Biochemist: The target is a PadR family transcriptional regulator from Paenibacillus: MLWIDGKARVEIKILGYQYEVIEEWYDDWLTVQIIAQDQNGFQWKAISPSMMTSELKSLRDWLISVRDNQMTWKFAAFMDPEIEVSYIEEGQIELSLSHAFYPHKLIKLDQGEYEKKFIISSTKEVLQEKIEEIDEMLKKFPERCSRYNN

The starting nanobody, numbered sequentially like the target, is: QVQLQESGGGLVQAGGSLRLSCAASGRTFSTYIMGWFRQAPGKEREFVAAISRFGDKTKYVDSVKGRFTISRDNSKNTVYLEMNSLKPEDTAVYYCGAVNRGDRKPDRPEDIQYWGQGTQVTVSS

Co-folded model of the target and the binder:
């Protein structure tokens, strides 16, 4: 899934499940790879178990709400802080990379709060493309535990 | 980081009910999986219940299933434990705990990132 901000870009790829077998809903994590480039052409790559399968679905649903102008939350937050997606204004959303997805070669501080931010066009066509890409990911990596009444 | 404060403990007769609250302050509450734990005198802290970020999934230790209900209200930054049909063996200090990392399990005391101060529940025979 490719996110573009002029010369800057973030490719987000699901490599697989973190755990081959799970017993509980809170174990259903994905191994996520990012390949990112900032506006200056600096490129980095990171891999982290940063996203639950249910959070992929929540991101999809949030993008639909932005596309349809029915948003109740201004952000699609994940439990792990590595990826954040938020609404800025009509036609613009923000992707933020931090912690394990921050380029440690640039700065390594004990604070651990550094962020790389990307301003993404949120036209209906761009949002629809992301929604379809997430649907393909969910077909490949479906949720493995019921999320209701457990 | 988040700060947690339990309330609602007290003395109750066997068969009675209590509702515990855990108020959170600090960072975004909705990014945490929340849990309740308890510690009786001379015992290790044990898992009681956990609730997902938006409250749509729960887990309970078998000994409390059907008697205890975990819930949360993200608009109030609060998690609750409604305890019914209380037994003397439920007597403990009750703690709320929080995790927001994928390598942390909400039902393991050693994995909890943030703890409250605890509230005493005493169930008399």
């Amino acid at each position: 899934m490719l996110w573009i901000d002029g010369k800057a870009r973030v490719e987000i790829k699901i490599l697989g499940y973190q755990y081959e077998v799970i017993e509980e809903w809170y174990d259903d994590w994905l191994t996520v790879q990012i390949i990112a480039q900032d506006q200056n052409g600096f490129q980095w790559k990171a891999i982290s178990p940063s996203m639950m399968t249910s959070e992929l679905k929540s991101l999809r649903d949030w993008l639909i709400s932005v596309r349809d102008n029915q948003m109740t939350w201004k952000f699609a937050a994940f439990m792990d802080p590595e990826i954040e997606v938020s609404y800025i204004e009509e036609g613009q959303i923000e992707l933020s990379l931090s912690h394990a997805f921050y380029p440690h070669k640039l700065i390594k501080l004990d604070q651990g709060e550094y962020e790389k931010k990307f301003i993404i066009s949120s036209t209906k066509e761009v949002l629809q493309e992301k929604i379809e890409e997430i649907d393909e990911m969910l077909k490949k990596f479906p949720e493995r535990c019921s999320r209701y009444n457990n | 980081q988040v700060q947690l404060q339990e309330s609602g403990g007290g003395l109750v007769q066997a068969g009675g009910s209590l509702r515990l609250s855990c108020a959170a302050s600090g960072r975004t509450f909705s990014t945490y999986i929340m849990g309740w734990f308890r510690q009786a005198p001379g015992k290790e802290r044990e898992f009681v219940a956990a609730i997902s970020r938006f409250g749509d999934k729960t887990k309970y230790v078998d000994s409390v299933k059907g008697r205890f209900t975990i819930s949360r209200d993200n608009s109030k930054n609060t998690v609750y434990l409604e305890m019914n049909s209380l037994k003397p063996e439920d007597t403990a200090v009750y703690y709320c705990g929080a995790v927001n990392r994928g390598d942390r399990k909400p039902d393991r005391p050693e994995d909890i990132q943030y703890w409250g101060q605890g509230t005493q529940v005493t169930v008399s025979s």

Structural biologist: All structures and outcomes here come from a prediction model, so real binding may differ.

Biochemist: What does S52M + K57R do? Both original CDR2 residues rest against target W25.

Structural biologist: It underperforms the starting design in silico, so that remains our reference. The variant has no reliable docked position. Crowding around W25 is plausible, but I can't separate the replacements.

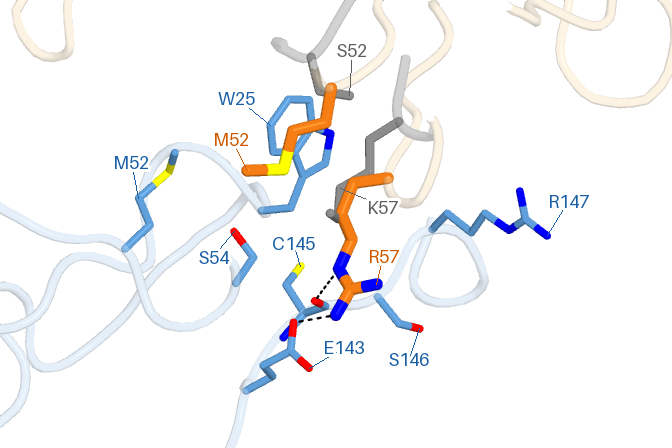
Binder S52M + K57R near target W25 and E143, with old side chains gray, new ones orange and target residues blue. Only one of the repeated predictions is pictured each time, with dashes for its possible hydrogen bonds; a bond that most other predictions lack is treated as absent in the text.

Biochemist: And P106Y? That CDR3 proline lies against target Y26.

Structural biologist: It is predicted to diminish binding greatly, leaving no trustworthy arrangement of the complex. Proline may both shape the loop and fit against the aromatic ring in a way the larger tyrosine cannot.

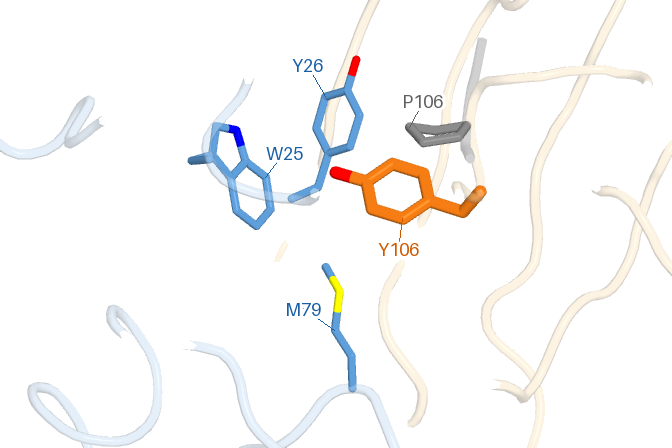
Binder P106Y beside target W25, Y26 and M79.

Biochemist: Binder T58 makes a backbone hydrogen bond to target W25. What about T58H?

Structural biologist: Predicted binding is essentially unchanged, and the reference stays. Histidine keeps the bond, probably because a main-chain interaction depends little on the side chain.

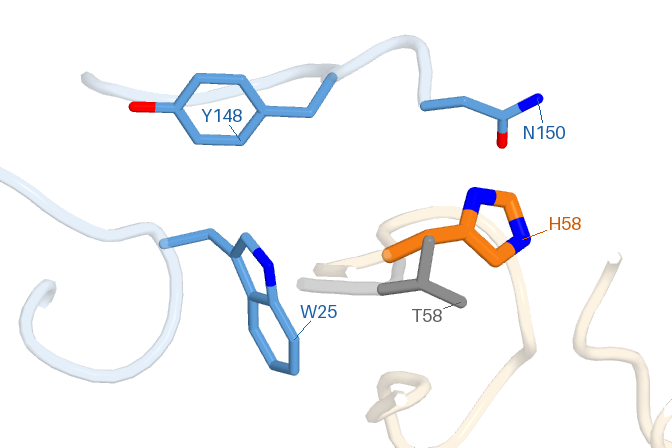
Binder T58H with target W25, Y148 and N150.

Biochemist: What if S52A trims the serine touching target W25?

Structural biologist: It matches the reference in silico and isn't kept. Alanine still touches W25, suggesting the hydroxyl is dispensable. Elsewhere, binder R101 loses its salt bridge to target E82 without evident cost.

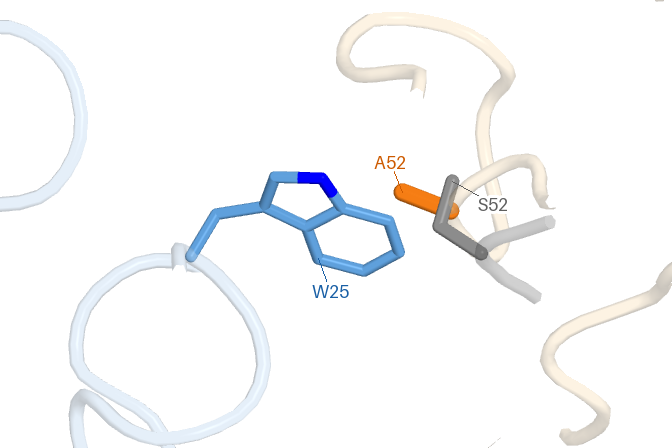
Binder S52A next to target W25.

Biochemist: How does K57H fare, given the lysine's contact with target W25?

Structural biologist: The prediction hardly moves, so lysine stays. Histidine maintains that packing and hydrogen bonds to target E143, while binder R101 again loses its salt bridge. These changes may offset each other or simply matter little.

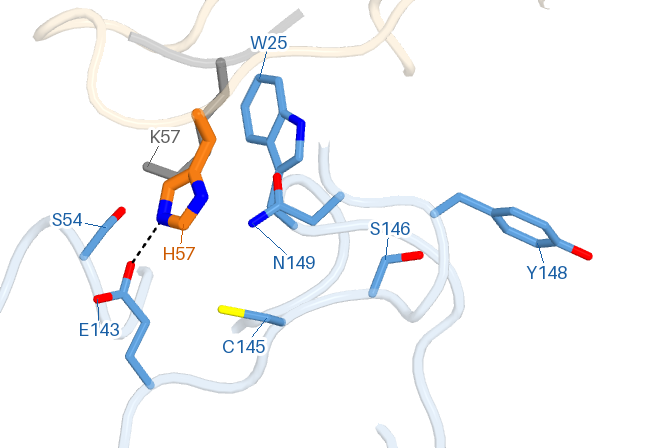
Binder K57H near target W25 and E143.

Biochemist: What about S30F + T31R in CDR1? Binder S30 has no steady partner, and T31 only grazes target A77, F78 and M79.

Structural biologist: This pair is predicted to boost binding and becomes the reference. The phenylalanine settles against target W73, F75 and A77. The arginine hydrogen bonds to the backbone of target F78 and forms a salt bridge with target E84. Longer side chains apparently reach a hydrophobic patch and a charge that the short ones missed, though either could supply the gain.

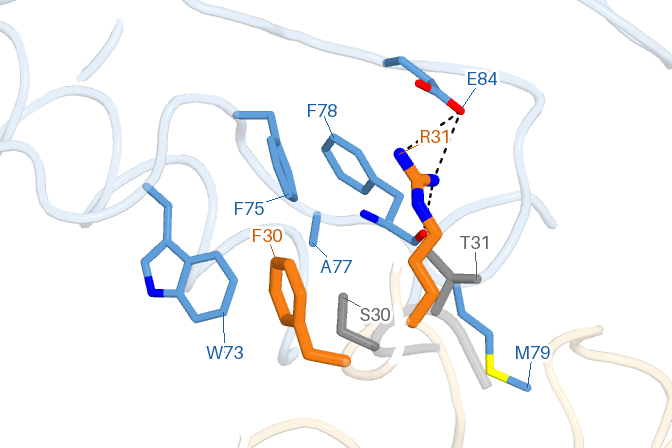
Binder S30F + T31R with target W73, F75, A77, F78 and E84.

Biochemist: Then F30G + R53F? Binder F30 covers that patch, while R53 touches target M79, pairs with target E55 and hydrogen bonds to the backbone of target A77.

Structural biologist: The variant comes out level in silico and isn't adopted. Glycine makes no lasting contact, and the arginine's interactions disappear, but binder F53 now lies on target F75 and A77, and binder D107 packs against target Y26. One phenylalanine may be standing in for the other.

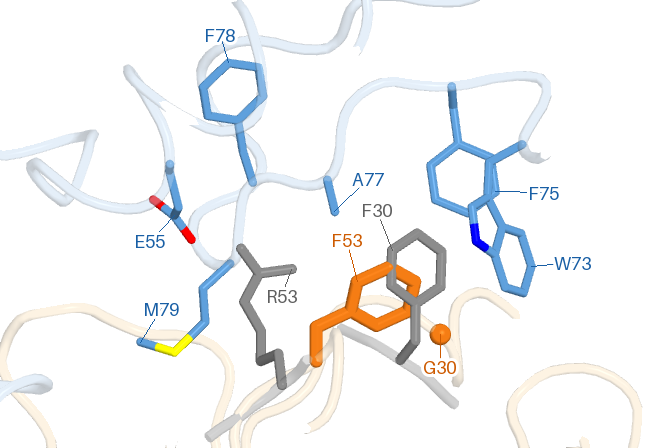
Binder F30G + R53F near target E55, W73, F75 and A77.

Biochemist: Binder I33 sits against target W25 and M79. What happens with I33F?

Structural biologist: Binding is expected to stay about the same, so isoleucine remains. The ring keeps both partners and reaches target Y26 and M52, and binder D107 gains packing against target Y26. There seems to be room for a larger hydrophobic group, but extra contacts bring no clear benefit.

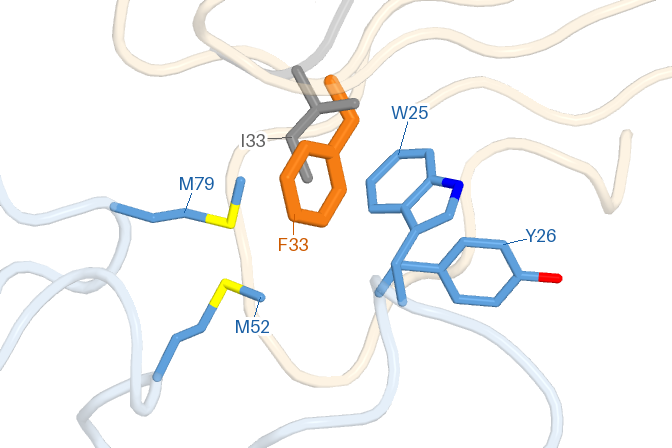
Binder I33F among target W25, Y26, M52 and M79.

Biochemist: And I33D + R101K + D107E? Besides that isoleucine, it changes binder R101, which here only skims target M79 through E82, and binder D107, which hydrogen bonds to target Y26.

Structural biologist: In silico it underperforms by a wide margin, and the nanobody can't be placed with confidence. I suspect the cost of burying aspartate against hydrophobic target W25 and M79, although the two conservative replacements could contribute.

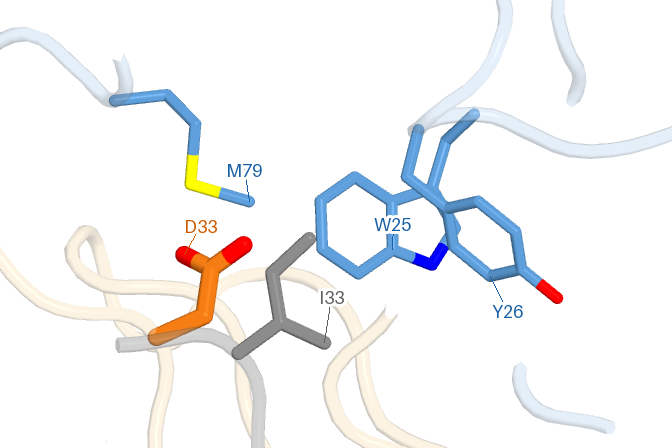
Binder I33D with target W25, Y26 and M79.

Biochemist: What about F54Y + G102L + K105Y? Binder F54 brushes target S58 and A77, G102 makes a backbone hydrogen bond to target D80, and K105 lies on target Y26 while pairing with target D27.

Structural biologist: Together they are predicted to diminish binding sharply, with no dependable pose to inspect. Tyrosine cannot reproduce the lysine's salt bridge, and leucine might strain a loop shape that glycine allows, but no single cause is established.

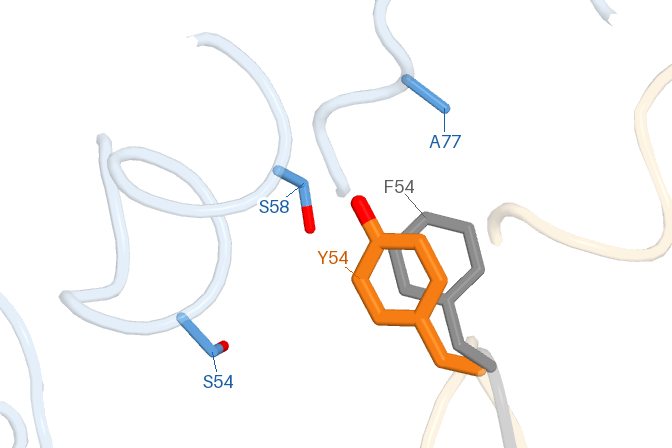
Binder F54Y, laid onto the reference's pose, near target S54, S58 and A77.

Biochemist: How about S52R + P106R, where the original residues touch target W25 and Y26, respectively?

Structural biologist: That variant underperforms heavily in silico, and its placement is uncertain. Bulky, charged arginines probably fit poorly against these rings. That agrees with the earlier enlargements at both positions, though it isolates neither.

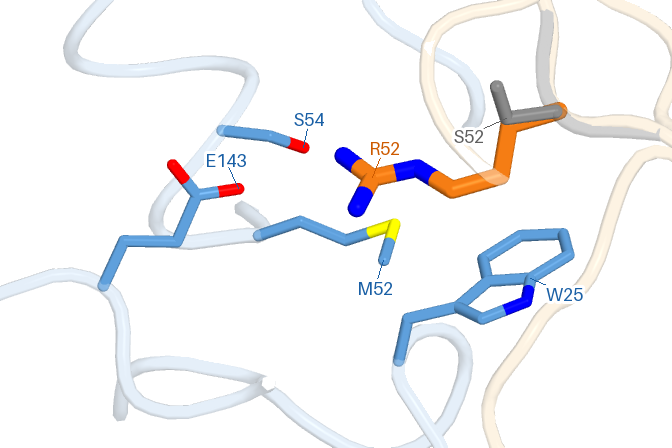
Binder S52R, overlaid on the reference's pose, beside target W25, M52, S54 and E143.

Biochemist: What does F54L + T58F + N100T do? Binder F54 lightly touches target S58 and A77, T58 has its backbone bond to target W25, and N100 grazes target M79 and D80.

Structural biologist: It outperforms the reference in silico and takes its place. Leucine only brushes target S58, phenylalanine keeps the backbone bond, and threonine remains a marginal contact. Binder V99 now packs against target M79. A subtle loop adjustment is possible, but the contacts don't really explain the gain.

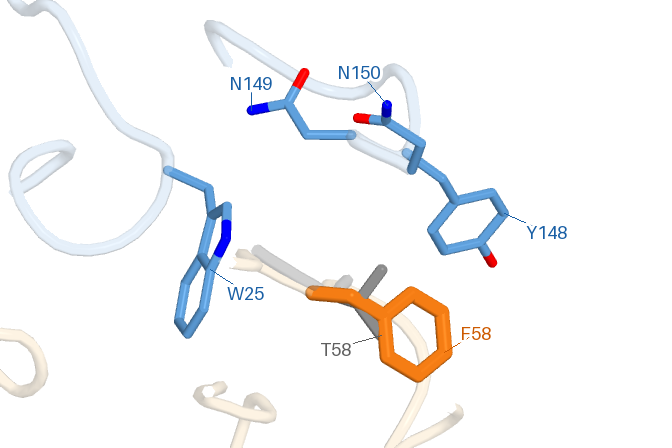
Binder T58F near target W25, Y148, N149 and N150.

Biochemist: And F30Q + K57R + G102S? Binder F30 covers target W73, F75 and A77, K57 touches target W25 and now pairs with target E143, and G102 bonds to target D80.

Structural biologist: The combination is predicted to diminish binding. Glutamine retains only target F75, while arginine preserves the lysine's contacts. Serine touches target W29 but loses the backbone bond. Target P81 shifts its contact from binder R101 to R31, and binder V99 leaves target M79. Reduced hydrophobic coverage or the missing bond could be responsible.

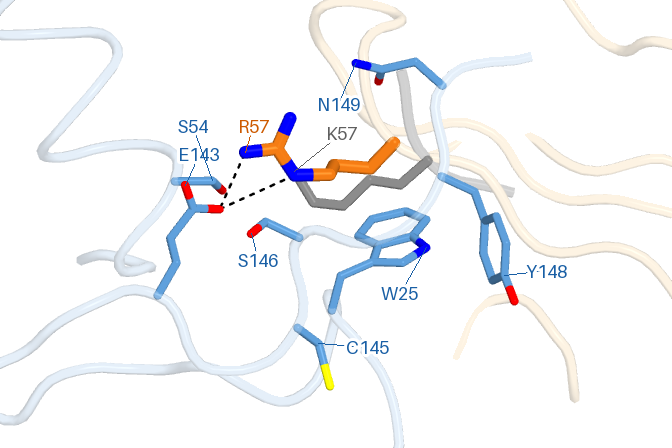
Binder K57R alongside target W25 and E143.

Biochemist: In the reference, binder R101 rests on target P81 and forms a salt bridge with target E82. What about R101E?

Structural biologist: The charge reversal underperforms in silico. Glutamate merely skims target M79 and D80, although binder R53 gains packing on target A77. Since earlier variants lose the bridge harmlessly, repulsion from target D80 and E82 seems a likelier cause than that loss alone.

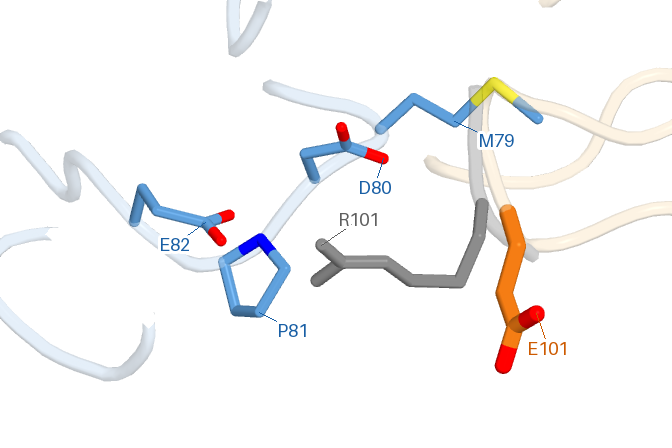
Binder R101E beside target M79, D80, P81 and E82.

Biochemist: What happens with R53N? The arginine packs against target E55 and M79, with a salt bridge to E55 and a hydrogen bond to the backbone of target A77.

Structural biologist: This replacement is predicted to boost binding, giving a new reference. Asparagine simply hydrogen bonds to target E55. Meanwhile, binder R31 gains packing on target M79 and P81 and a bond to the backbone of target D80, as binder R101 leaves P81. The shorter side chain may give R31 room to settle.

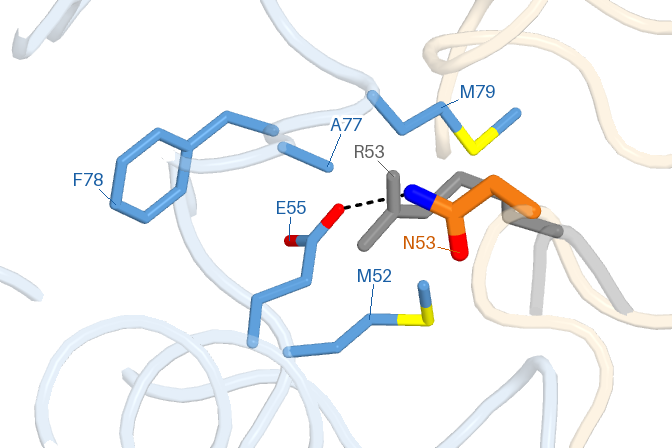
Binder R53N with target E55, A77 and M79.

Biochemist: And Q113E, at a CDR3 position with no consistent target contact?

Structural biologist: It makes no appreciable difference in silico, so glutamine stays. Glutamate finds no partner either, and is presumably too distant for its charge to matter.

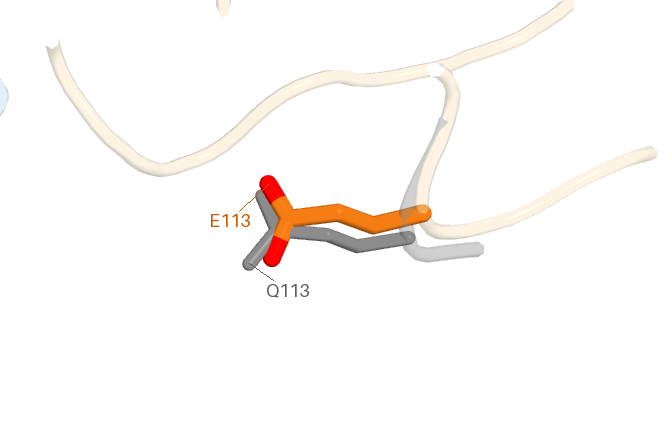
Binder Q113E, with no target residue close enough to draw.

Biochemist: What about N53R + L54D? Binder N53 bonds to target E55, and L54 now nestles against target S54, E55 and S58.

Structural biologist: The pair underperforms in silico and is set aside. Arginine recovers its salt bridge and its bond to target A77, but binder R31 loses its contacts with target M79 and D80. Aspartate scarcely reaches target S58 and may be repelled by target E55. Added packing by binder K59 and R101 apparently doesn't compensate. This fits the idea that the arginines at 31 and 53 compete.

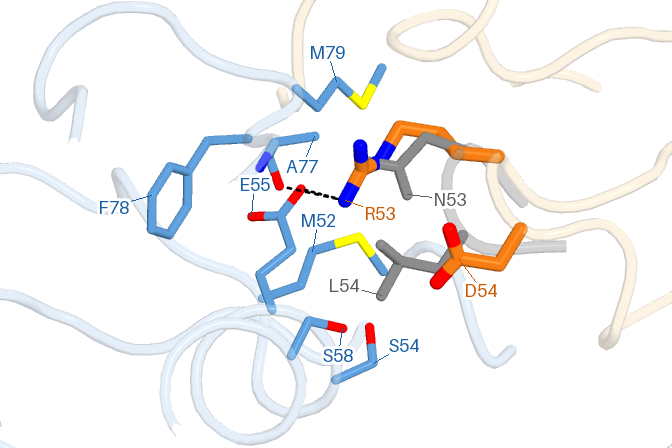
Binder N53R + L54D near target S54, E55, S58 and M79.

Biochemist: Which design is best overall?

Structural biologist: The one carrying S30F + T31R + R53N + F54L + T58F + N100T. It far outperforms the starting nanobody in silico, with moderate confidence in its predicted interface.

Its sequence is: QVQLQESGGGLVQAGGSLRLSCAASGRTFFRYIMGWFRQAPGKEREFVAAISNLGDKFKYVDSVKGRFTISRDNSKNTVYLEMNSLKPEDTAVYYCGAVTRGDRKPDRPEDIQYWGQGTQVTVSS

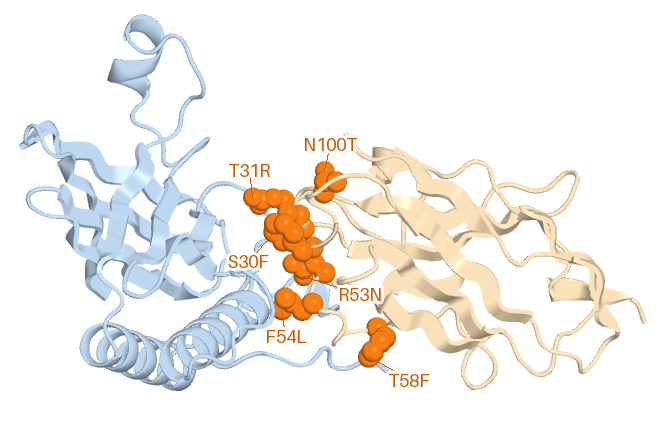
The whole final complex, with the target pale blue, the binder pale orange and side chains that differ from the start as orange spheres.

Biochemist: So what does this target want from a binder?

Structural biologist: The predictions favor snug packing around target W25, Y26 and M79. On the binder, that means hydrophobic residues at 33 and 99, a small one at 52 and proline at 106. They also favor an aromatic group over target F75 and A77, supplied by binder F30, and an arginine at 31 reaching target E84 and the nearby backbone. A short polar residue at 53 suits that arrangement, with leucine beside it at 54.

Around this core, binder lysines 57, 59 and 105 pair with target E143, E24 and D27, respectively. Binder D107 hydrogen bonds to target Y26, while binder positions 58 and 102 bond through their backbones. The former tolerates different side chains, and the latter looks safest as glycine.

The predictions argue against bulk at binder 106 and negative charge at 101. Large residues at 52 and aspartate at 33 or 54 also look unfavorable, although that evidence comes only from combined replacements.